# Fitting a nanobody to a Polaribacter PLAT domain

The target is a PLAT domain-containing protein from Polaribacter, possibly a single domain of it: MKLKIIFLVSLLAFLGCSETTETTLELCNECVIIDNNLYNKTATTGYNISNAVLNGDLLTVNIAASGCDGNSWSATLVDANLILESNPTQRNIKINFVNKEACLAVWSKDFTFNISHLKESNTTILLNLYGWDSQIQY

The starting binder is a nanobody (VHH): QVQLQESGGGLVQAGGSLRLSCAVSGIIFSLSWMYWYRQAPGKQRELVAIILSGGRAGYADSAKGRFTISRDNTKNTVYLQMDNLKPEDTAVYYCNAVRKPYDYWGQGTQVTVSS

The predicted pose of the binder on its target:
């Protein structure tokens, strides 16, 4: 009785821990989230930004990474929810990139984000995309 | 090997000033975007200031009017001049260098502002 109870409790605790940890944060693909905590937690490794082009409200970012074909990749644009004091004002944005592909070939893929929610007026702002070497005027 | 070394932290009374420095080696500093972050005990790391490769600066609300970020590309160094310091500015201050596809962090320097 005593030994079986200890054994069952140990197995349950072990299984419970292994199922709930290490879940990759699943976010919407090609969406924009304004969240400072998420921005700070978002990893910047595992991909490279090859190009970023703004056309109206649509920001297209080309992401390169290792993978099988890139078709299962997911990318979310995360805004830091900070308006940096300057003229024009600045906002910081970062890609949350999810890649579950295990192949070693390098692929690239475009992700398009509607950034209209990042400004509330027609005043020009500058966007600082983490991992990109130019400011984006919006 | 890339190295970021912060210096200039310490203990200062409220209303005082400190100048932080971050010496950078192992990358092309003039092409890097430079950041100062800080982290107080029990809080998340927060951005204080940014200076881009072209020299454009930006400041968080908490830093505006009191802190000045600058860079010297001949010395591969970024600075944070902190004036009119308040106890709320007490934190470990981190230097961060971004040059795609990589980012690099210093080990931090403690700033303590006593009332």

Residues are numbered sequentially along each chain, without an antibody numbering scheme. All structures and binding effects here are computational predictions rather than laboratory measurements.

The site is built largely from two target loops, Ile83 to Pro88 and Tyr130 to Gln135, with the strand residues Gln90, Leu126 and Asn128. The binder's CDR2 and framework meet the first loop. Along the second, CDR3 gathers around Tyr130, while Trp33 of CDR1 rests on the stretch from Asp133 to Gln135. Each variant is made from, and compared with, the best design so far, called the incumbent.

## 1. Tryptophan in place of Asn96

Carrying this replacement, the binder is predicted to bind far worse than the incumbent. Asn96, in CDR3, hydrogen-bonds to the target's Tyr130, whereas the variant has no reliable pose. The indole may be too large for the space.

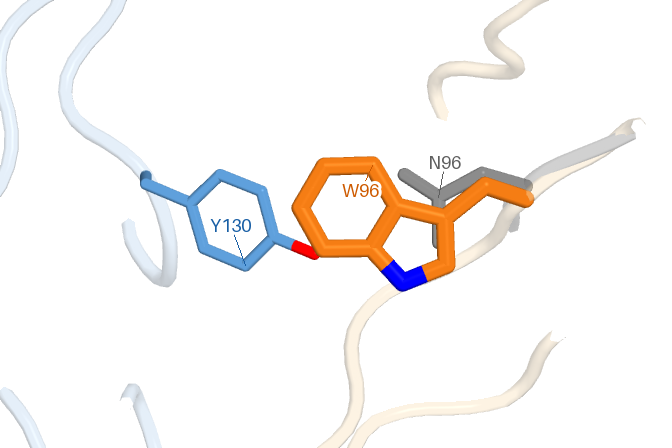
Tryptophan in place of Asn96, overlaid on the earlier pose near Tyr130, with the old side chain gray, the new one orange and the target blue. Dashes in these pictures mark polar contacts in a single prediction; the text counts only contacts that most of the models share.

## 2. Glycine in place of Leu52

In this variant, the modelled hold on the target is far weaker. Leu52, in CDR2, lies against the target's Gln135, and with glycine no convincing complex emerges. Removing the side chain probably both costs that packing and loosens the loop.

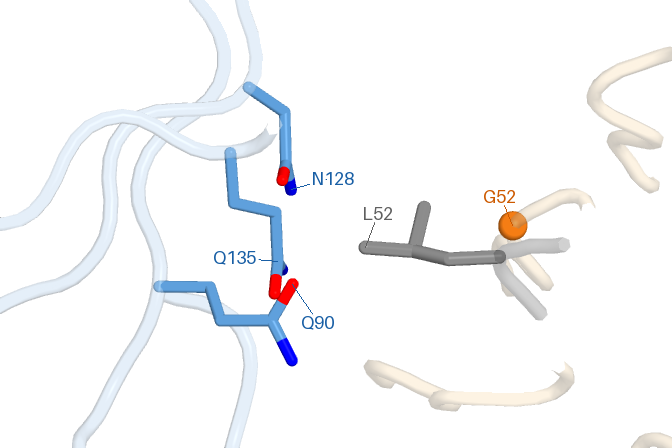
Glycine in place of Leu52, with the target's Gln90, Asn128 and Gln135.

## 3. Histidine in place of Gly58

This variant is expected to bind far worse. Gly58, in CDR2, only grazes the target's Leu84, Glu85, Ser86 and Gln90, yet histidine leaves the binding mode uncertain. The chains may pass too close here to admit a ring.

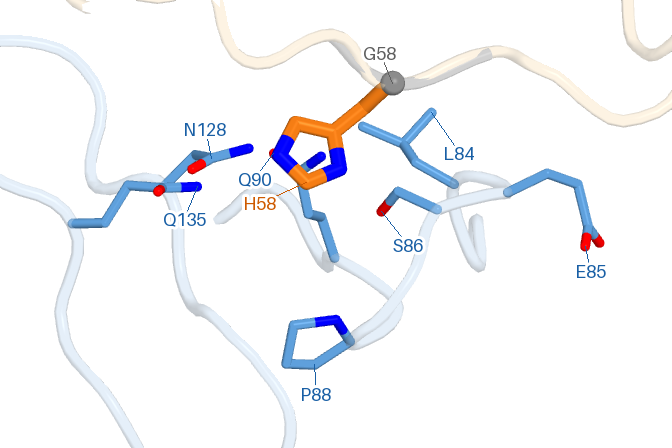
Histidine in place of Gly58, overlaid on the earlier pose beside the target's Leu84 to Ser86 and Gln90.

## 4. Glycine in place of Lys100

The predicted result is a gain in binding. Lys100, in CDR3, leans on the target's Gly131 and Trp132, while glycine merely brushes Gly131. Lost contact does not explain the gain, though glycine may let the loop turn more easily. The variant becomes the incumbent.

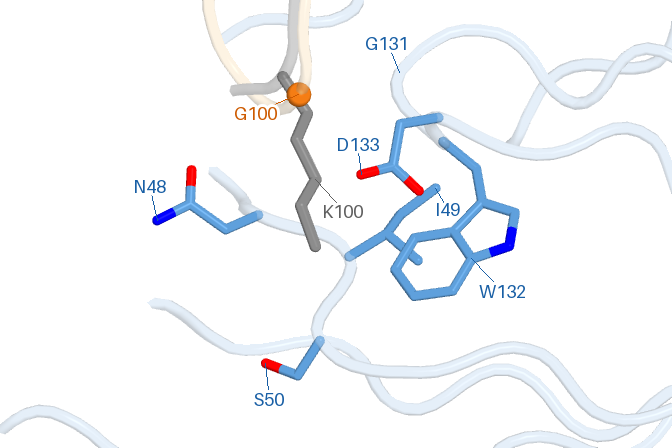
Glycine in place of Lys100, near the target's Asn48, Gly131 and Trp132.

## 5. Glutamate in place of Asp103

In computed binding, this variant roughly matches the incumbent. Both acids at this CDR3 position hydrogen-bond to the target's Tyr130 and pack against it, so the extra methylene seems to matter little. Aspartate stays.

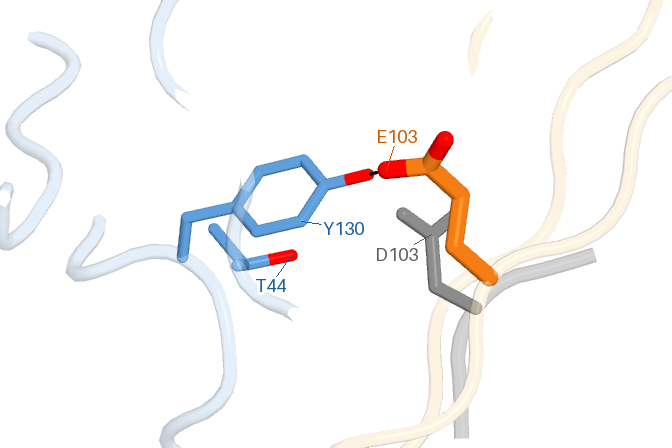
Glutamate in place of Asp103, with the target's Thr44 and Tyr130.

## 6. Proline in place of Leu52

With proline here, the binder is predicted to bind far better. Like leucine, it packs against the target's Gln135, but its neighbours change. The binder's Ile50 now meets Asn128, and Arg56 trades a hydrogen bond to Gln135 for one to the backbone of Asn87, adding a backbone hydrogen bond with Gln90.

Given the result with glycine, a reasonable inference is that this position benefits from both packing and a restrained backbone. Pro52 joins Gly100 in the incumbent.

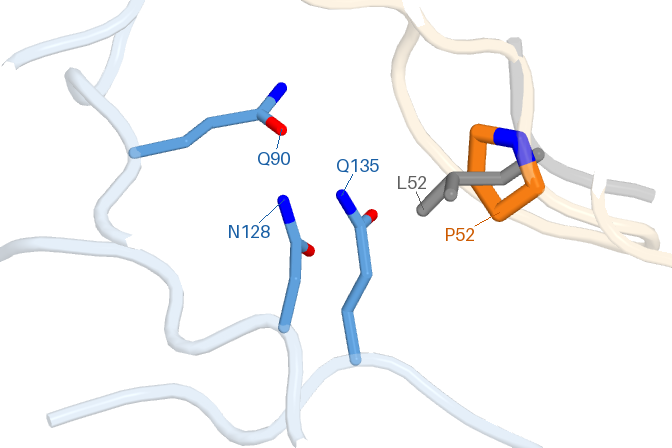
Proline in place of Leu52, with the target's Gln90, Asn128 and Gln135.

## 7. Glutamate in place of Asp103, alongside Pro52

The modelled hold on the target is essentially unchanged. Aspartate in this incumbent only hydrogen-bonds to the target's Tyr130. Glutamate keeps that bond and adds packing, to no evident benefit, so Asp103 remains.

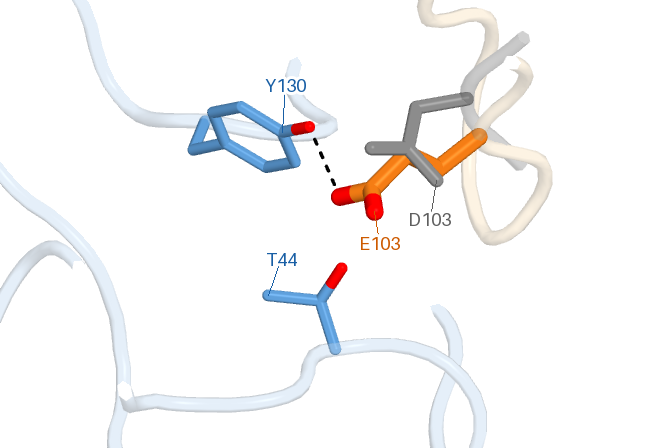
Glutamate in place of Asp103, again beside the target's Thr44 and Tyr130.

## 8. Histidine in place of Trp33

This variant is expected to bind far worse. Trp33 spreads across the target's Asn128, Asp133, Ser134 and Gln135. Histidine packs only against Asp133, although it hydrogen-bonds to the backbone of Trp132 and Asp133, and the binder's Arg56 reaches Pro88. The new contacts apparently cannot replace the broad face of the indole.

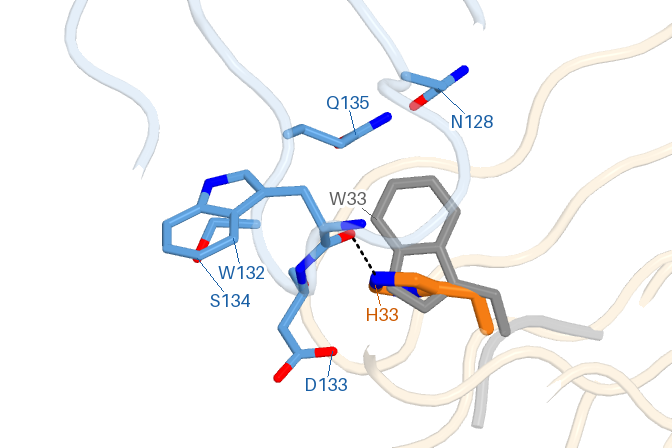
Histidine in place of Trp33, with the target's Asn128 and Trp132 to Gln135.

## 9. Leucine in place of Gly58

The prediction is a large loss of binding. Where glycine skims the target's Leu84 to Ser86 and Gln90, leucine yields no dependable pose. A hydrophobic side chain thus fares like histidine, which points toward crowding.

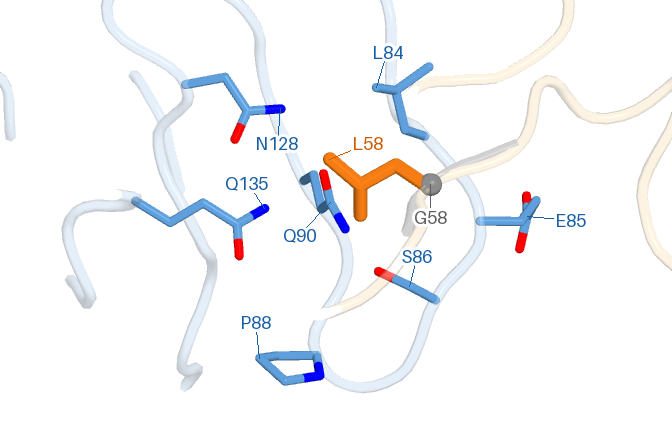
Leucine in place of Gly58, overlaid on the earlier pose beside the target's Leu84 to Ser86 and Gln90.

## 10. Leucine in place of Tyr59

This variant stands about level with the incumbent in predicted binding. Position 59, in CDR2, hydrogen-bonds to the target's Glu85 from backbone to backbone, and leucine preserves the link. The aromatic ring appears dispensable, but with nothing gained, tyrosine stays.

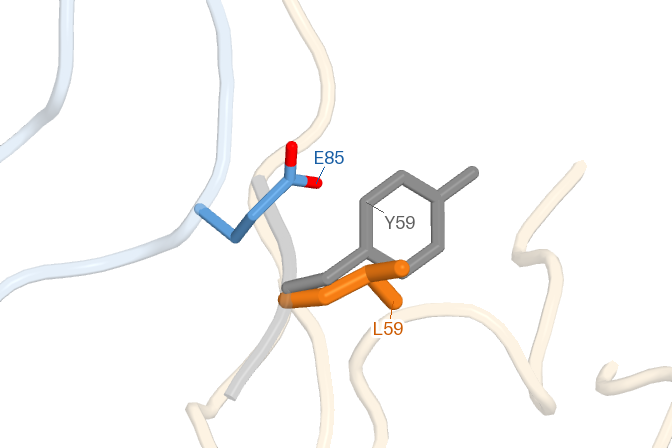
Leucine in place of Tyr59, with the target's Glu85.

## 11. Aspartate in place of Gly58

Carrying aspartate, the binder is predicted to bind far worse. Glycine's light touch on the target's Leu84 to Ser86 and Gln90 again gives way to an uncertain pose. Repulsion from Glu85 could contribute, but lack of room would account for histidine, leucine and aspartate alike.

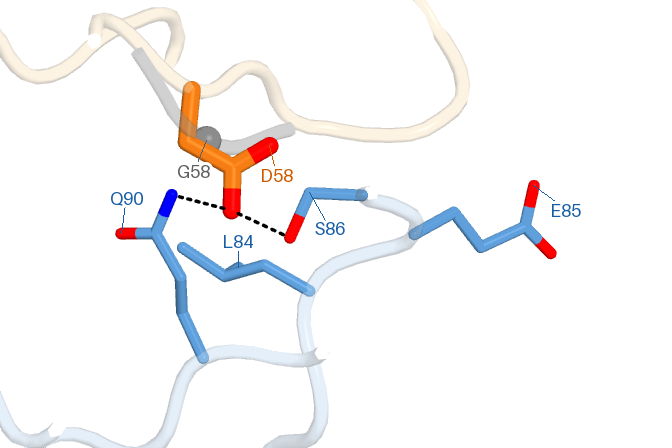
Aspartate in place of Gly58, with the target's Leu84, Glu85, Ser86 and Gln90.

## 12. Valine in place of Asp103

In this variant, the computed hold is weaker. Valine packs against the target's Tyr130 but cannot make aspartate's hydrogen bond. Since glutamate keeps that bond and is tolerated, a polar partner for the tyrosine seems worth more here than packing alone.

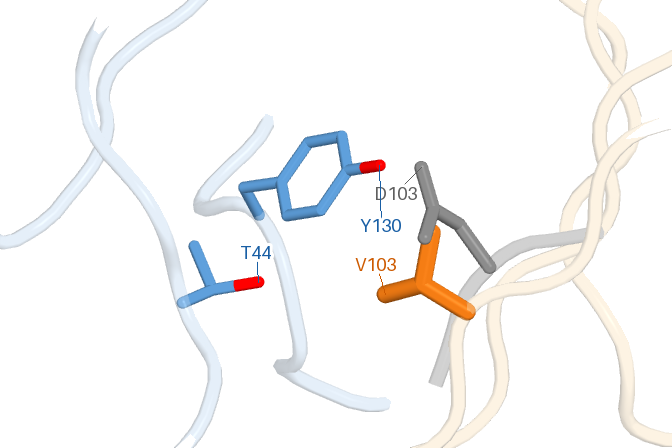
Valine in place of Asp103, with the target's Thr44 and Tyr130.

## 13. Threonine in place of Gly54, lysine in place of Arg56 and histidine in place of Gly58

Together, these CDR2 replacements are expected to make binding far worse, and no trustworthy pose is found. In the incumbent, Gly54 grazes the target's Gln135 and Gly58 sits by the Glu85 loop. Arg56 lies against Ser86, Asn87 and Leu126 and hydrogen-bonds with Asn87, Gln90 and Gln135. His58 alone was very damaging earlier and could suffice as the cause, so the other two cannot be judged.

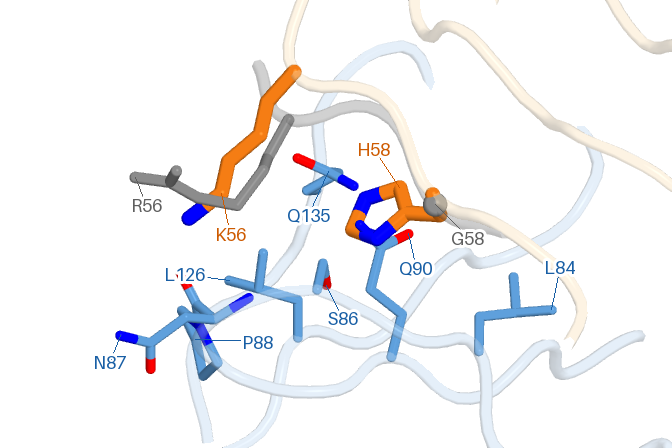
Lysine in place of Arg56 and histidine in place of Gly58, overlaid on the earlier pose near the target's Ser86, Asn87, Gln90, Leu126 and Gln135.

## 14. Phenylalanine in place of Tyr102

The prediction is little or no change in binding. Neither ring at this CDR3 position makes lasting contact with the target, so the hydroxyl probably has no role at the interface. The binder's Arg56 picks up packing against Pro88 without apparent effect, and Tyr102 is kept.

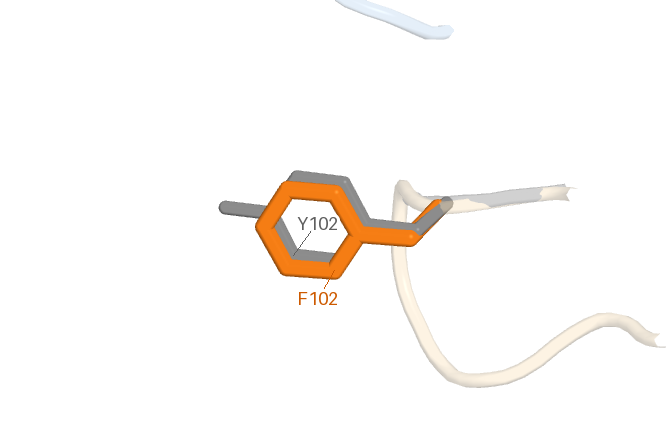
Phenylalanine in place of Tyr102, with no target residue close enough to be drawn.

## 15. Asparagine in place of Gly54, serine in place of Ala57 and histidine in place of Asn96

This set outperforms the incumbent in predicted binding. Asn54, like glycine, only brushes the target's Gln135, and Ser57 keeps alanine's backbone hydrogen bond with Gln90. Asn96 has by now lost steady contact with the target, and His96 restores a hydrogen bond to Tyr130.

That bond is a plausible source of the gain, with a ring perhaps small enough to fit where tryptophan does not, but no variant isolates it. All three replacements pass into the incumbent.

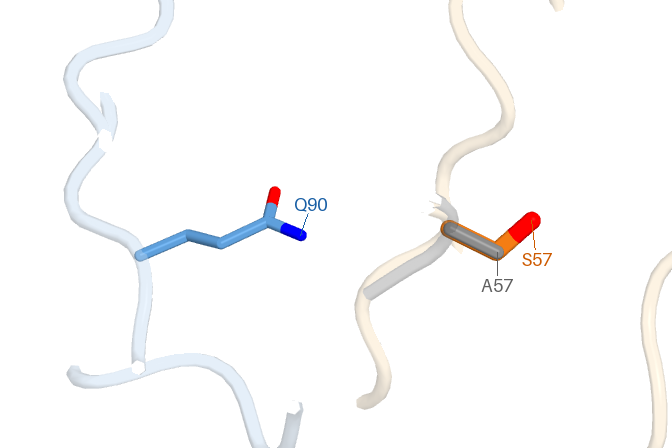
Serine in place of Ala57, with the target's Gln90.

## 16. Arginine in place of Tyr59

With arginine here, the binder is predicted to bind far worse. The backbone link to the target's Glu85 survives, and arginine packs against that residue without forming a salt bridge. The pose shifts, however: the binder's Trp33 leaves Asp133, Ser134 and Gln135 for Leu129 and Tyr130, and its Tyr35 hydrogen-bonds to the target's Tyr39.

Since leucine is tolerated, losing the ring is an unlikely cause. The long, charged side chain may instead favor an arrangement that unseats Trp33.

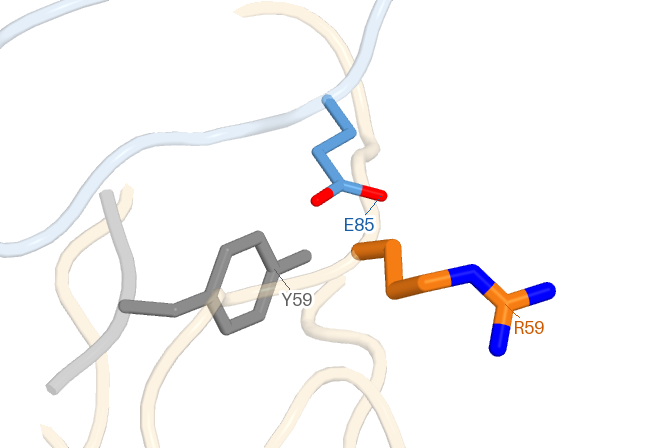
Arginine in place of Tyr59 beside the target's Glu85, with the old binder overlaid on the new pose.

## 17. Tyrosine in place of Val98

The modelled hold on the target is weaker in this variant. Val98, in CDR3, packs against the target's Tyr130, and tyrosine extends the contact to Gly131. The contacts do not explain the loss, though the larger ring may fit less comfortably. Valine stays.

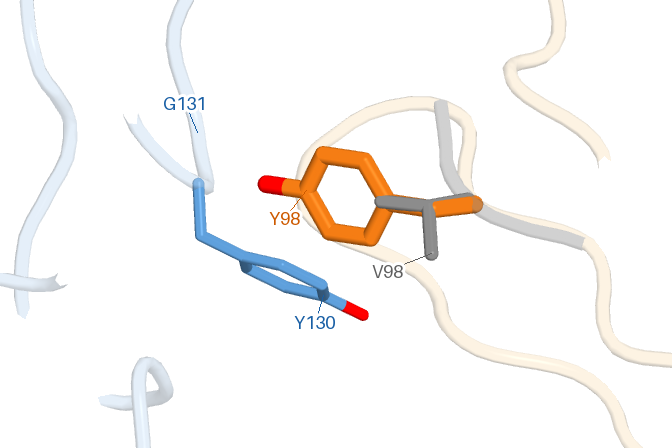
Tyrosine in place of Val98 near the target's Tyr130 and Gly131, with the old binder overlaid on the new pose.

## The best design

Variant 15 is the best overall, carrying Pro52, Asn54, Ser57, His96 and Gly100. Its interface is modelled with confidence, and it is predicted to bind far better than the starting nanobody.

Its sequence is: QVQLQESGGGLVQAGGSLRLSCAVSGIIFSLSWMYWYRQAPGKQRELVAIIPSNGRSGYADSAKGRFTISRDNTKNTVYLQMDNLKPEDTAVYYCHAVRGPYDYWGQGTQVTVSS

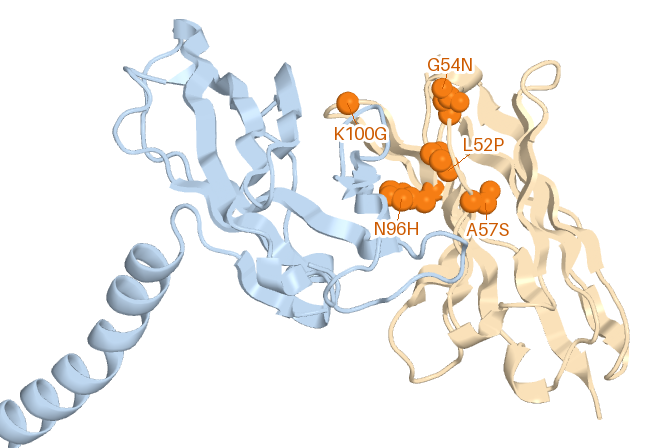
The final complex, with the target pale blue, the binder pale orange and the side chains that differ from the start as orange spheres.

## What this target wants from a binder

The predictions favor a broad aromatic side chain at binder position 33, where tryptophan covers the target's Asn128 and Asp133 to Gln135. In CDR2 they favor proline at 52 against Gln135 and glycine at 58 beside the Glu85 loop. Arg56 and Ser57 supply hydrogen bonds around Asn87, Gln90 and Gln135, and position 59 binds Glu85 through its backbone, accepting tyrosine or leucine. The binder's Leu47 on Leu84, Ile50 on Asn128 and Lys64 in a salt bridge with Glu85 complete this side, though none was varied.

Around the target's Tyr130, the predictions favor an acid of either length at binder position 103, compact valine at 98, and glycine over lysine at nearby 100. Histidine at 96 adds a hydrogen bond, but its benefit is seen only together with Asn54 and Ser57.

They argue against adding a side chain at 58, shrinking Trp33 to histidine, or placing glycine at 52, arginine at 59, tryptophan at 96, tyrosine at 98 or valine at 103.